The target is 3-demethoxyubiquinol 3-hydroxylase from Gammaproteobacteria.

Target sequence: MSTRRFTPIDHLLINVDHALRTLFGRPQTTERPNPATELDEAELTEEQRRHVARLMRINHTGEVCAQALYQGQALTAKLPDTRQRMERSAREENDHLAWCASRLEDLGDRKSLLNPLWYAGSFAMGAAAGLAGDKWSLGFVVETERQVENHLDEHLEQIPSADQKTRTILEQMKADEVHHAQIAHAAGGAELPAPIRSAMRLTSKVMTRTVYWV

Starting nanobody, numbered sequentially along the chain: QVQLQESGGGLVQAGGSLRLSCTTSGLISRIRRLSWFRQAPGEEREFVGAINLEDDDTDYADSVKGRFTISRDNAKNTFYLQMNSLKTEDTAVYYCAARLYIDRPRGLTQLYWGQGTQVTVSS

Backbone model:
């Protein structure tokens, strides 16, 4: 099979374009509509609204990091088949990015001010994972998806039952994350060593605690 | 299956304090997170607070921050909710819940519930 060879400059431009779309632009989404579109806005207290918005900011940043991690892996990985298999999952992650951003706007709040930092750090980690080999690259994807699932569970515990818009978005995101983890695991993702998983969890905790406020 | 047994509920005056206990047994090694919820009559069950077992990180609902504290005693497999400065709106049935891994490779978890304990705060 013969494919067009991309130069280093081509890869740079592709990655810059993805970063700009993720951070500031319109990400490449699927055909799926925002699942909250037809639902009524709940009457939330101001305190509830602020808390929900801050949780949604964390969820949005988590998706920024997931995209950056994927793009970093794609830069250094030698797995064109893996990239292709994950293409739909990556577009579904962009749905999540868009749904979280829209919900933040509805709630009168904003994305994390540090998203370029989170993107850069996650991109670097993804690039390092790609150099380590294909099963470890997929293992990073699997672990990232699992940690996102954990945060979604914790957030769903805290979202008021009346806030069906937010809950419906998070429930769809959780269902997608479970599916994406299954796809990545089936593609050969290895369980990461425990020290690495712990380091990822610590990094995630620092990010989420920071993003809650900024 | 995991078993959760709440205790410590009762009647208390506004401004008072009460400590709830939740004893866990079975499948304890699979528990990722322990939580307290409450349900007032005619209302939906609501989150109160939780502790993650890996790092003892805690979360609290805004309505109880600064008044309620979660802790645990691993030797007794017991999880506590210390409730201070109680208000009449804190009156509810309080439930202990445990989130367990059911499929760790897939990251699947399930939430298991205790039977609840009544807390009544009188004015």
């Amino acid at each position: 099979m013969s494919t067009r060879r991309f130069t280093p400059i081509d890869h740079l431009l592709i990655n810059v374009d993805h970063a700009l779309r993720t951070l500031f632009g319109r990400p490449q989404t699927t055909e799926r509509p925002n699942p909250a579109t037809e639902l009524d806005e709940a009457e939330l207290t101001e305190e509830q609204r602020r808390h929900v918005a801050r949780l949604m900011r964390i969820n949005h940043t988590g998706e920024v990091c997931a995209q950056a991690l994927y793009q970093g892996q794609a830069l250094t990985a030698k797995l064109p088949d893996t990239r292709q298999r994950m293409e739909r999952s990556a577009r579904e992650e962009n749905d999540h990015l868009a749904w979280c951003a829209s919900r933040l706007e509805d709630l009168g709040d904003r994305k994390s001010l540090l998203n370029p930092l989170w993107y850069a750090g996650s991109f670097a980690m993804g690039a390092a994972a790609g150099l380590a080999g294909d099963k470890w690259s997929l293992g990073f994807v699997v672990e990232t998806e699992r940690q996102v699932e954990n945060h979604l569970d914790e957030h769903l515990e805290q979202i008021p039952s009346a806030d069906q818009k937010t809950r419906t978005i998070l429930e769809q995101m959780k269902a997608d994350e479970v599916h994406h983890a299954q796809i990545a695991h089936a593609a050969g993702g290895a369980e990461l060593p425990a020290p690495i998983r712990s380091a990822m969890r610590l990094t995630s905790k620092v990010m989420t605690r920071t993003v809650y406020w900024v | 299956q995991v078993q959760l047994q709440e205790s410590g509920g009762g009647l208390v005056q506004a401004g008072g304090s009460l400590r709830l206990s939740c004893t866990t047994s079975g499948l304890i090694s699979r528990i990722r997170r322990l939580s307290w919820f409450r349900q007032a009559p005619g209302e939906e069950r609501e989150f109160v607070g939780a502790i993650n077992l890996e790092d003892d990180d805690t979360d609290y609902a805004d309505s109880v921050k600064g008044r309620f504290t979660i802790s645990r005693d691993n030797a007794k497999n017991t999880f506590y909710l210390q409730m201070n400065s109680l208000k009449t709106e804190d009156t509810a049935v309080y439930y202990c819940a445990a989130r367990l891994y059911i499929d760790r490779p897939r990251g699947l978890t399930q939430l298991y519930w205790g039977q609840g304990t009544q807390v009544t705060v009188s004015s």

Nothing here was tested at the bench, and every structure and effect on binding is a model's prediction.

Changing Arg32 to Lys in the nanobody's CDR1 is predicted to weaken binding. The arginine rests against target Asn150 and forms salt bridges with Asp153 and Glu154, whereas lysine makes only a hydrogen bond to Asn150. The charge is the same, so arginine's longer reach and broad guanidinium group probably matter.

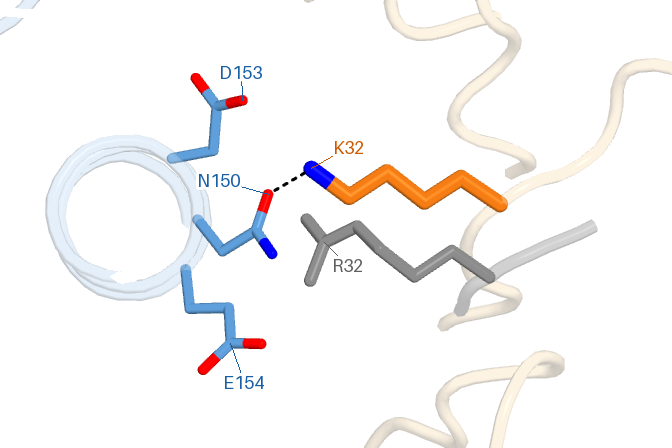
Arg32 to Lys beside target Asn150, Asp153 and Glu154, with the old side chain gray, the new one orange and target residues blue. Dashes in these pictures mark polar contacts in a single prediction; the text follows the consensus of the predictions, so the two can differ.

With Gly107 to Phe in CDR3, computed binding goes up. Glycine only grazes target Arg146 and Glu149, while the ring settles against Val142, Ala181, Gln182 and His185, and binder Arg106 gains a backbone hydrogen bond to target Arg146. Covering this partly nonpolar patch likely explains the gain. This variant becomes the parent.

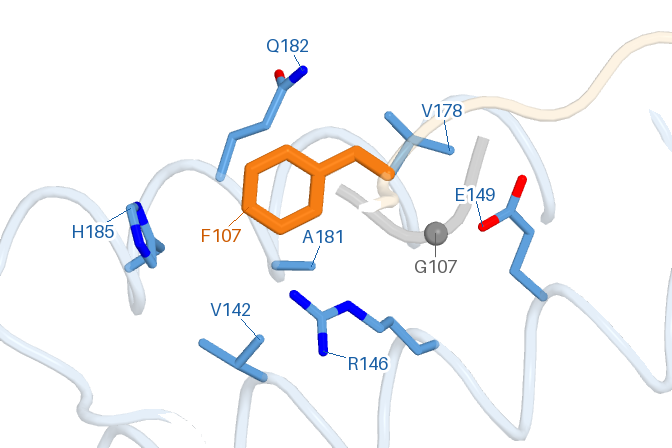
Gly107 to Phe among target Val142, Arg146, Ala181, Gln182 and His185.

Next door, Leu108 to Pro scores far below the parent. Leucine lies against target Val178, but proline finds no lasting contact. Binder Pro105 and Arg106 also lose their backbone hydrogen bonds to target Arg146, and Phe107 leaves target Ala181, suggesting that proline distorts the loop.

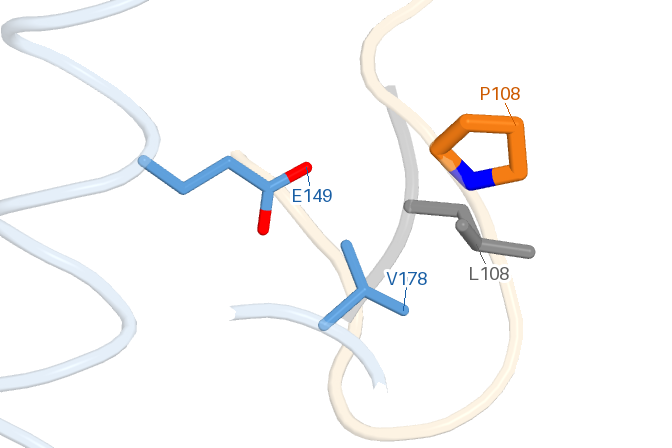
Leu108 to Pro near target Glu149 and Val178.

Arg33 to Tyr in CDR1 is predicted to be strongly deleterious. The arginine forms salt bridges with target Glu154 and Glu157, which a neutral ring cannot replace. The variant cannot be placed on the target with confidence, so its contacts are unknown.

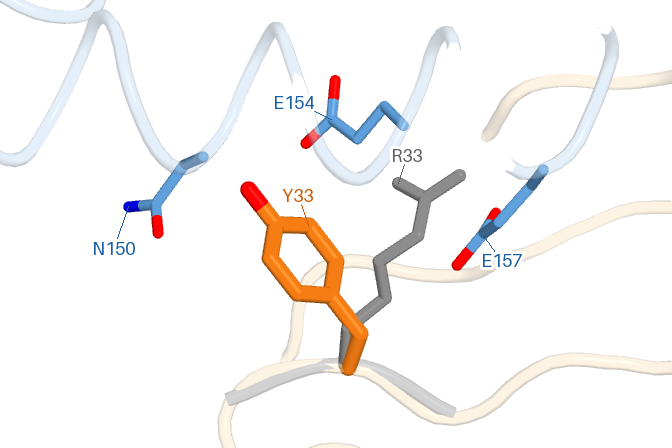
Arg33 to Tyr, overlaid on the parent's pose, near target Asn150, Glu154 and Glu157.

For Arg99 to Tyr in CDR3, the predicted effect is negative. Arginine pairs with target Asp153, though it also sits near the like-charged Lys174. Tyrosine stays against Asp153 and hydrogen-bonds to Glu157, while binder Pro105 loses its backbone bond to target Arg146. The salt bridge seems worth more than the new hydrogen bond.

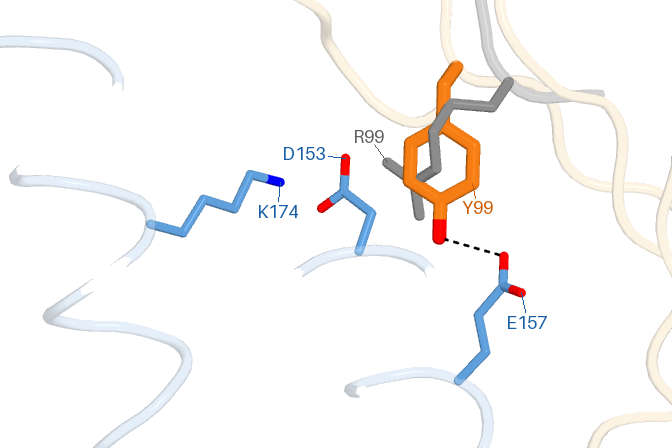
Arg99 to Tyr with target Asp153, Glu157 and Lys174.

Replacing Phe107 with Pro lowers computed binding. Proline gives up the patch around target Val142 and His185 and merely brushes Glu149. Binder Arg99 gains a salt bridge to target Glu157, but Asp57 loses one to target Lys205, and Pro105 parts from target Arg146 and His185. A small, rigid residue apparently cannot stand in for the aromatic ring.

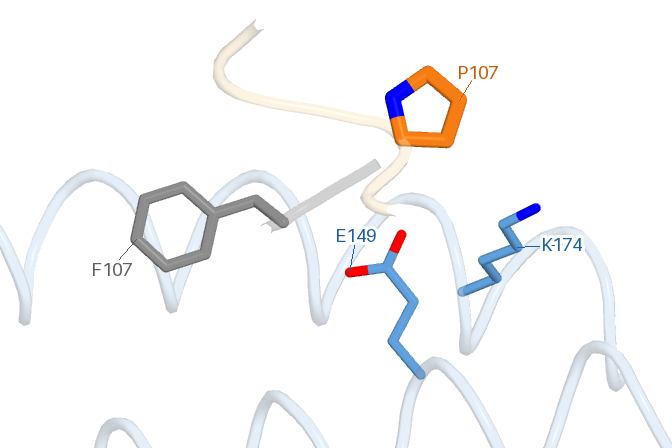
Phe107 to Pro, with the parent overlaid on the new pose, near target Glu149 and Lys174.

Arg106 to Tyr in CDR3 is predicted to be neutral, and the parent is kept. Arginine has a backbone bond to target Arg146 and a salt bridge to Glu191, but lies close to the positive Arg146 and Arg197. Tyrosine only skims Arg146, so lost attraction and relieved repulsion may cancel. Binder Arg33 and Arg99 gain contacts with target Glu157, while Pro105 loses its backbone bond to target Arg146, so that loss need not be costly in itself.

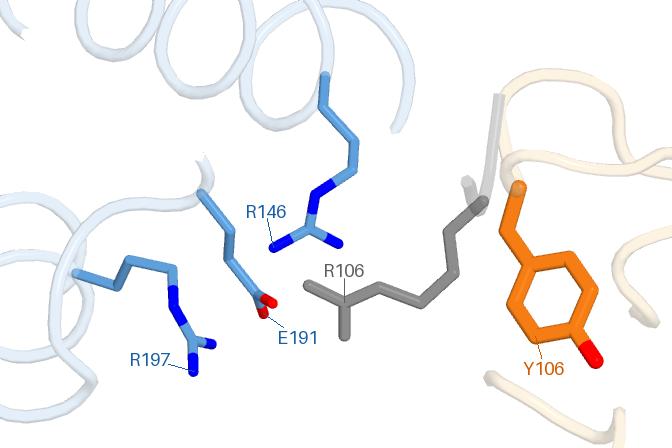
Arg106 to Tyr near target Arg146, Glu191 and Arg197.

In CDR2, Asn52 to Phe scores below the parent. A hydrogen bond to target Glu154 is traded for packing against Arg201. Nearby salt bridges rearrange: binder Arg32 switches from target Glu154 to Asp153, Glu54 gains target Arg197 but stops packing against Arg201, and Asp57 loses target Arg209. A large nonpolar ring seems ill suited to this charged network.

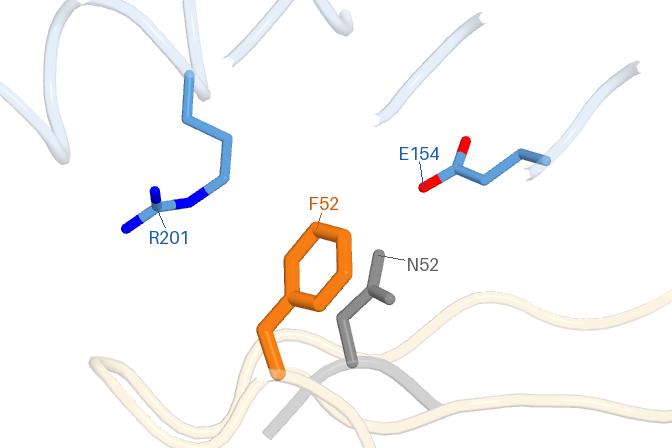
Asn52 to Phe with target Glu154 and Arg201.

Asp57 to Asn, also in CDR2, is predicted to weaken binding. Aspartate forms salt bridges with target Lys205 and Arg209. Asparagine still touches Lys205 and hydrogen-bonds to Arg209, and binder Tyr101 gains a hydrogen bond to target Asn150. Since the two side chains are nearly the same shape, the missing charge is the likely cause.

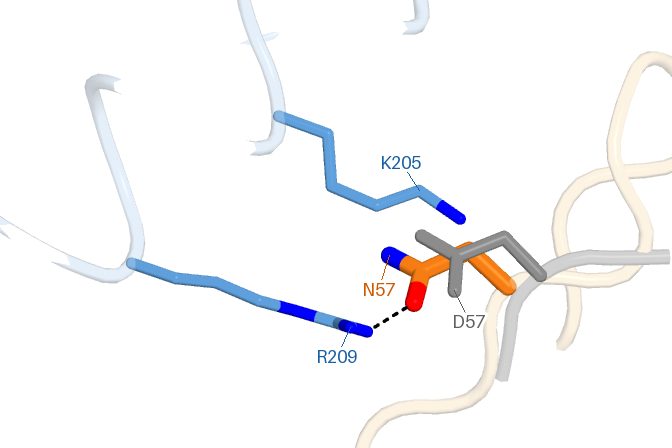
Asp57 to Asn beside target Lys205 and Arg209.

Computed binding falls sharply with Thr109 to Arg in CDR3. Threonine hydrogen-bonds to target Asp153, yet arginine, despite its complementary charge, finds no stable partner. Binder Arg99 gains a salt bridge to target Glu157, but Pro105 and Arg106 lose their backbone bonds to target Arg146, and Pro105 leaves target His185. The long side chain may not fit without displacing the loop.

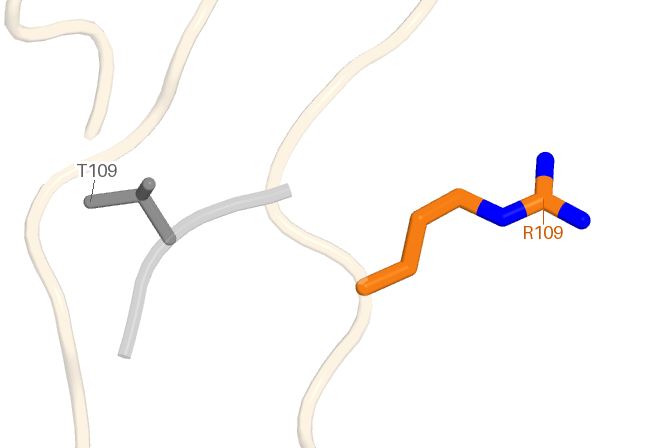
Thr109 to Arg, with the parent overlaid on the new pose and no target residue near enough to draw.

The predicted effect of Ser35 to Tyr, in CDR1, is strongly negative. Serine makes only glancing contact with target Glu157, and the variant yields no reliable pose. With so little contact to lose, a lack of room for the ring is a plausible explanation.

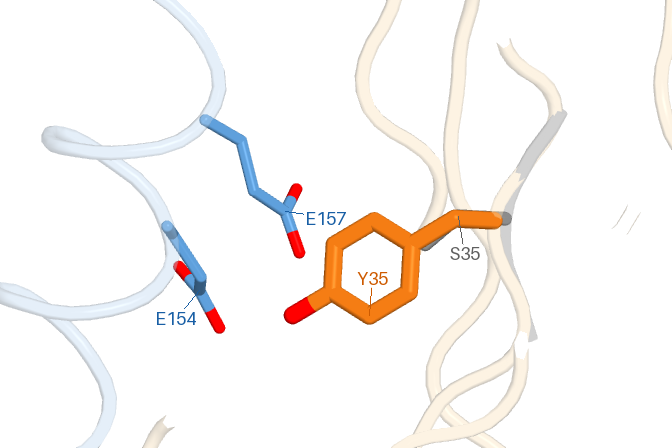
Ser35 to Tyr, overlaid on the parent's pose, near target Glu154 and Glu157.

Arg99 to Pro scores far below the parent, and the model cannot settle on a binding pose. Like tyrosine, proline removes the charge that pairs with target Asp153. It also restricts the backbone at the base of CDR3, which may explain the larger penalty.

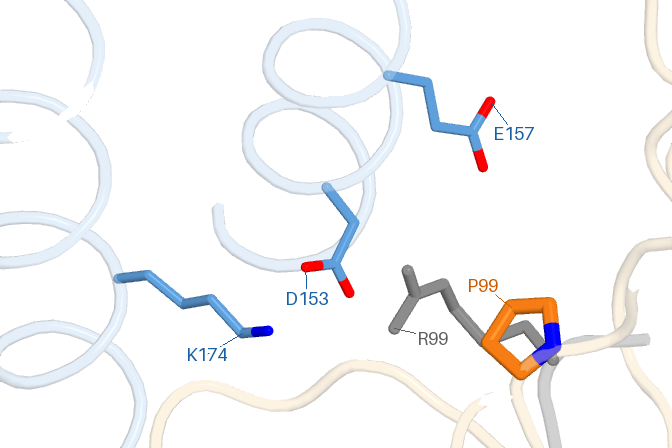
Arg99 to Pro, overlaid on the parent's pose, near target Asp153, Glu157 and Lys174.

Ser35 to His is predicted to weaken binding greatly. Histidine does hydrogen-bond to target Glu157, and binder Phe107 and Leu108 pick up packing contacts. However, binder Arg32 loses its hydrogen bond to target Asn150, Arg99 no longer packs against target Asp153, and Pro105 loses its bond to target Arg146. As with tyrosine, bulk here seems to disturb the wider fit.

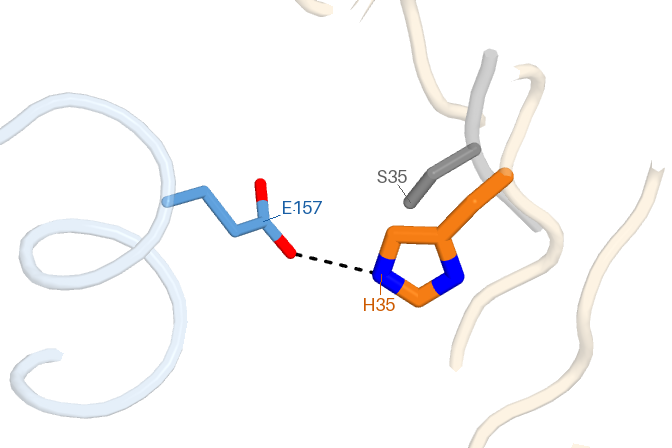
Ser35 to His beside target Glu157.

With Tyr101 to Asp in CDR3, computed binding drops steeply. Tyrosine scarcely meets target Asn150, while aspartate forms a salt bridge with Arg146, and binder Arg99 gains one with target Glu157. Binder Pro105 and Arg106, however, lose their backbone bonds to target Arg146. The aspartate may draw that arginine away, or tyrosine may support the loop's shape, but the contacts do not fully explain so large a drop.

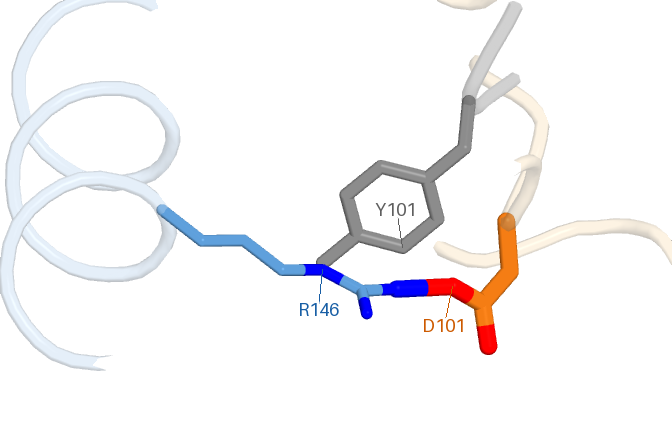
Tyr101 to Asp, with the parent overlaid on the new pose, near target Arg146.

Arg33 to Ile is predicted to be highly deleterious. Isoleucine cannot pair with target Glu154 and Glu157, and no trustworthy pose emerges. An aromatic and an aliphatic replacement fare alike, which points to the lost positive charge as the common cause.

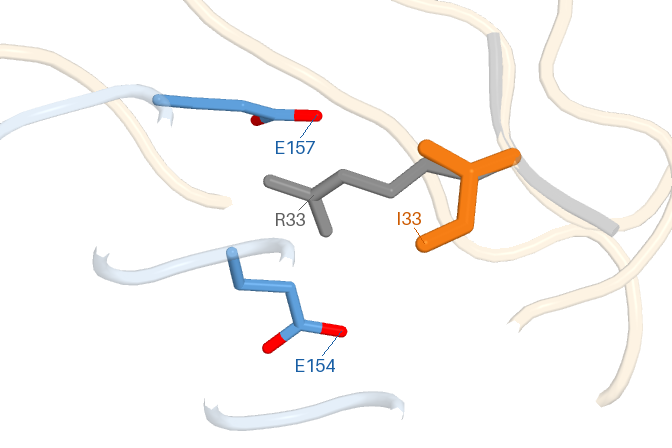
Arg33 to Ile, overlaid on the parent's pose, near target Glu154 and Glu157.

Changing Phe107 to Glu has a large negative predicted effect. Glutamate holds none of the ring's contacts with target Val142, Ala181, Gln182 and His185. Binder Arg99 gains a salt bridge to target Glu157, but the loop's backbone bonds to target Arg146 disappear, as does the bond from Thr109 to target Asp153. Together with glycine and proline, this suggests that the patch favors a large hydrophobic group and tolerates an acid poorly.

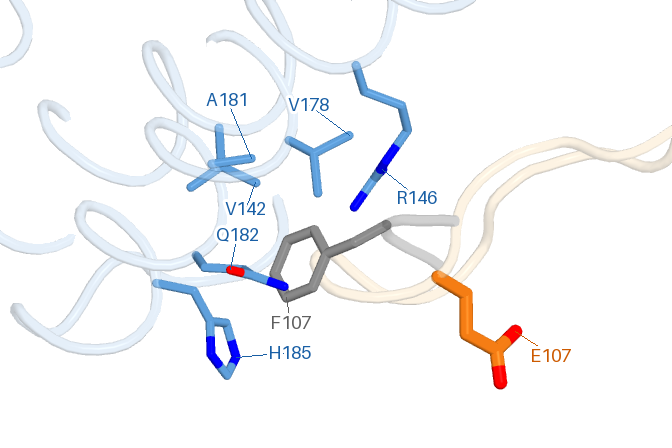
Phe107 to Glu among target Val142, Arg146, Ala181, Gln182 and His185.

Pro105 to Phe in CDR3 is predicted to strengthen binding. Phenylalanine keeps both the backbone hydrogen bond to target Arg146 and the packing against His185, and binder Arg106 now also lies against target Arg146. The contacts change little, so a broader surface against the histidine or a more relaxed backbone is only a tentative explanation. This change is carried forward.

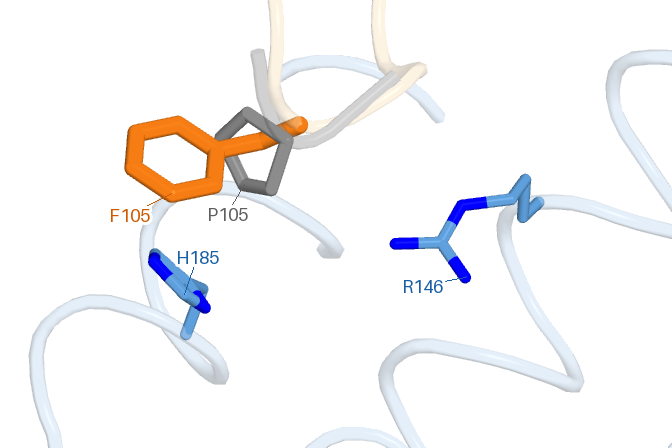
Pro105 to Phe with target Arg146 and His185.

The best design combines Gly107 to Phe with Pro105 to Phe. It scores far above the starting nanobody, and its interface is predicted with confidence.

Final sequence: QVQLQESGGGLVQAGGSLRLSCTTSGLISRIRRLSWFRQAPGEEREFVGAINLEDDDTDYADSVKGRFTISRDNAKNTFYLQMNSLKTEDTAVYYCAARLYIDRFRFLTQLYWGQGTQVTVSS

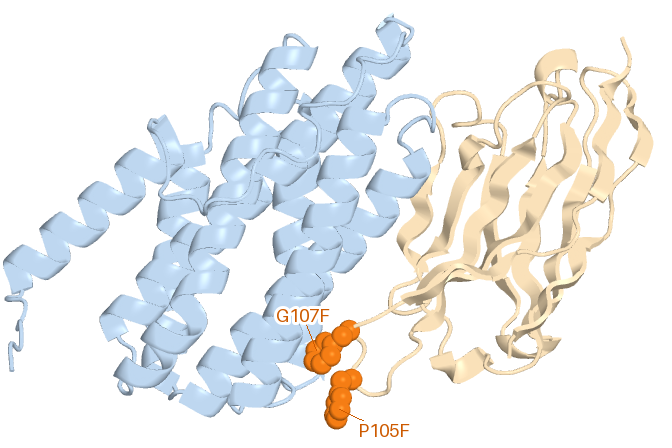
The final complex, with the target pale blue, the nanobody pale orange and the side chains that differ from the start as orange spheres.

The predictions favor a binder that matches the target's charged surfaces and covers its partly nonpolar patch. The target's acidic stretch of Asp153, Glu154 and Glu157 calls for arginine at binder positions 32, 33 and 99, with 33 especially sensitive, and for compact hydrogen-bonding residues at 52 and 109. Target Lys205 and Arg209 favor an acid at binder position 57. Binder Glu54 and Asp55 also pair with this basic face, and framework Phe37, Glu44 and Phe47 meet target Glu157, Gln158 and Ser161, though none of these binder residues was varied.

Both predicted gains come from phenylalanine in CDR3, at 107 against target Val142, Ala181, Gln182 and His185, and at 105 against His185. Binder Leu108 extends this packing to target Val178, while position 106 accepts either arginine or tyrosine.

The predictions argue against bulky side chains at binder positions 35, 52 and 109, proline at 99, 107 and 108, and acids at 101 and 107. They also discourage trading an established network for one new contact, since several variants gain a hydrogen bond or salt bridge and still score below the parent.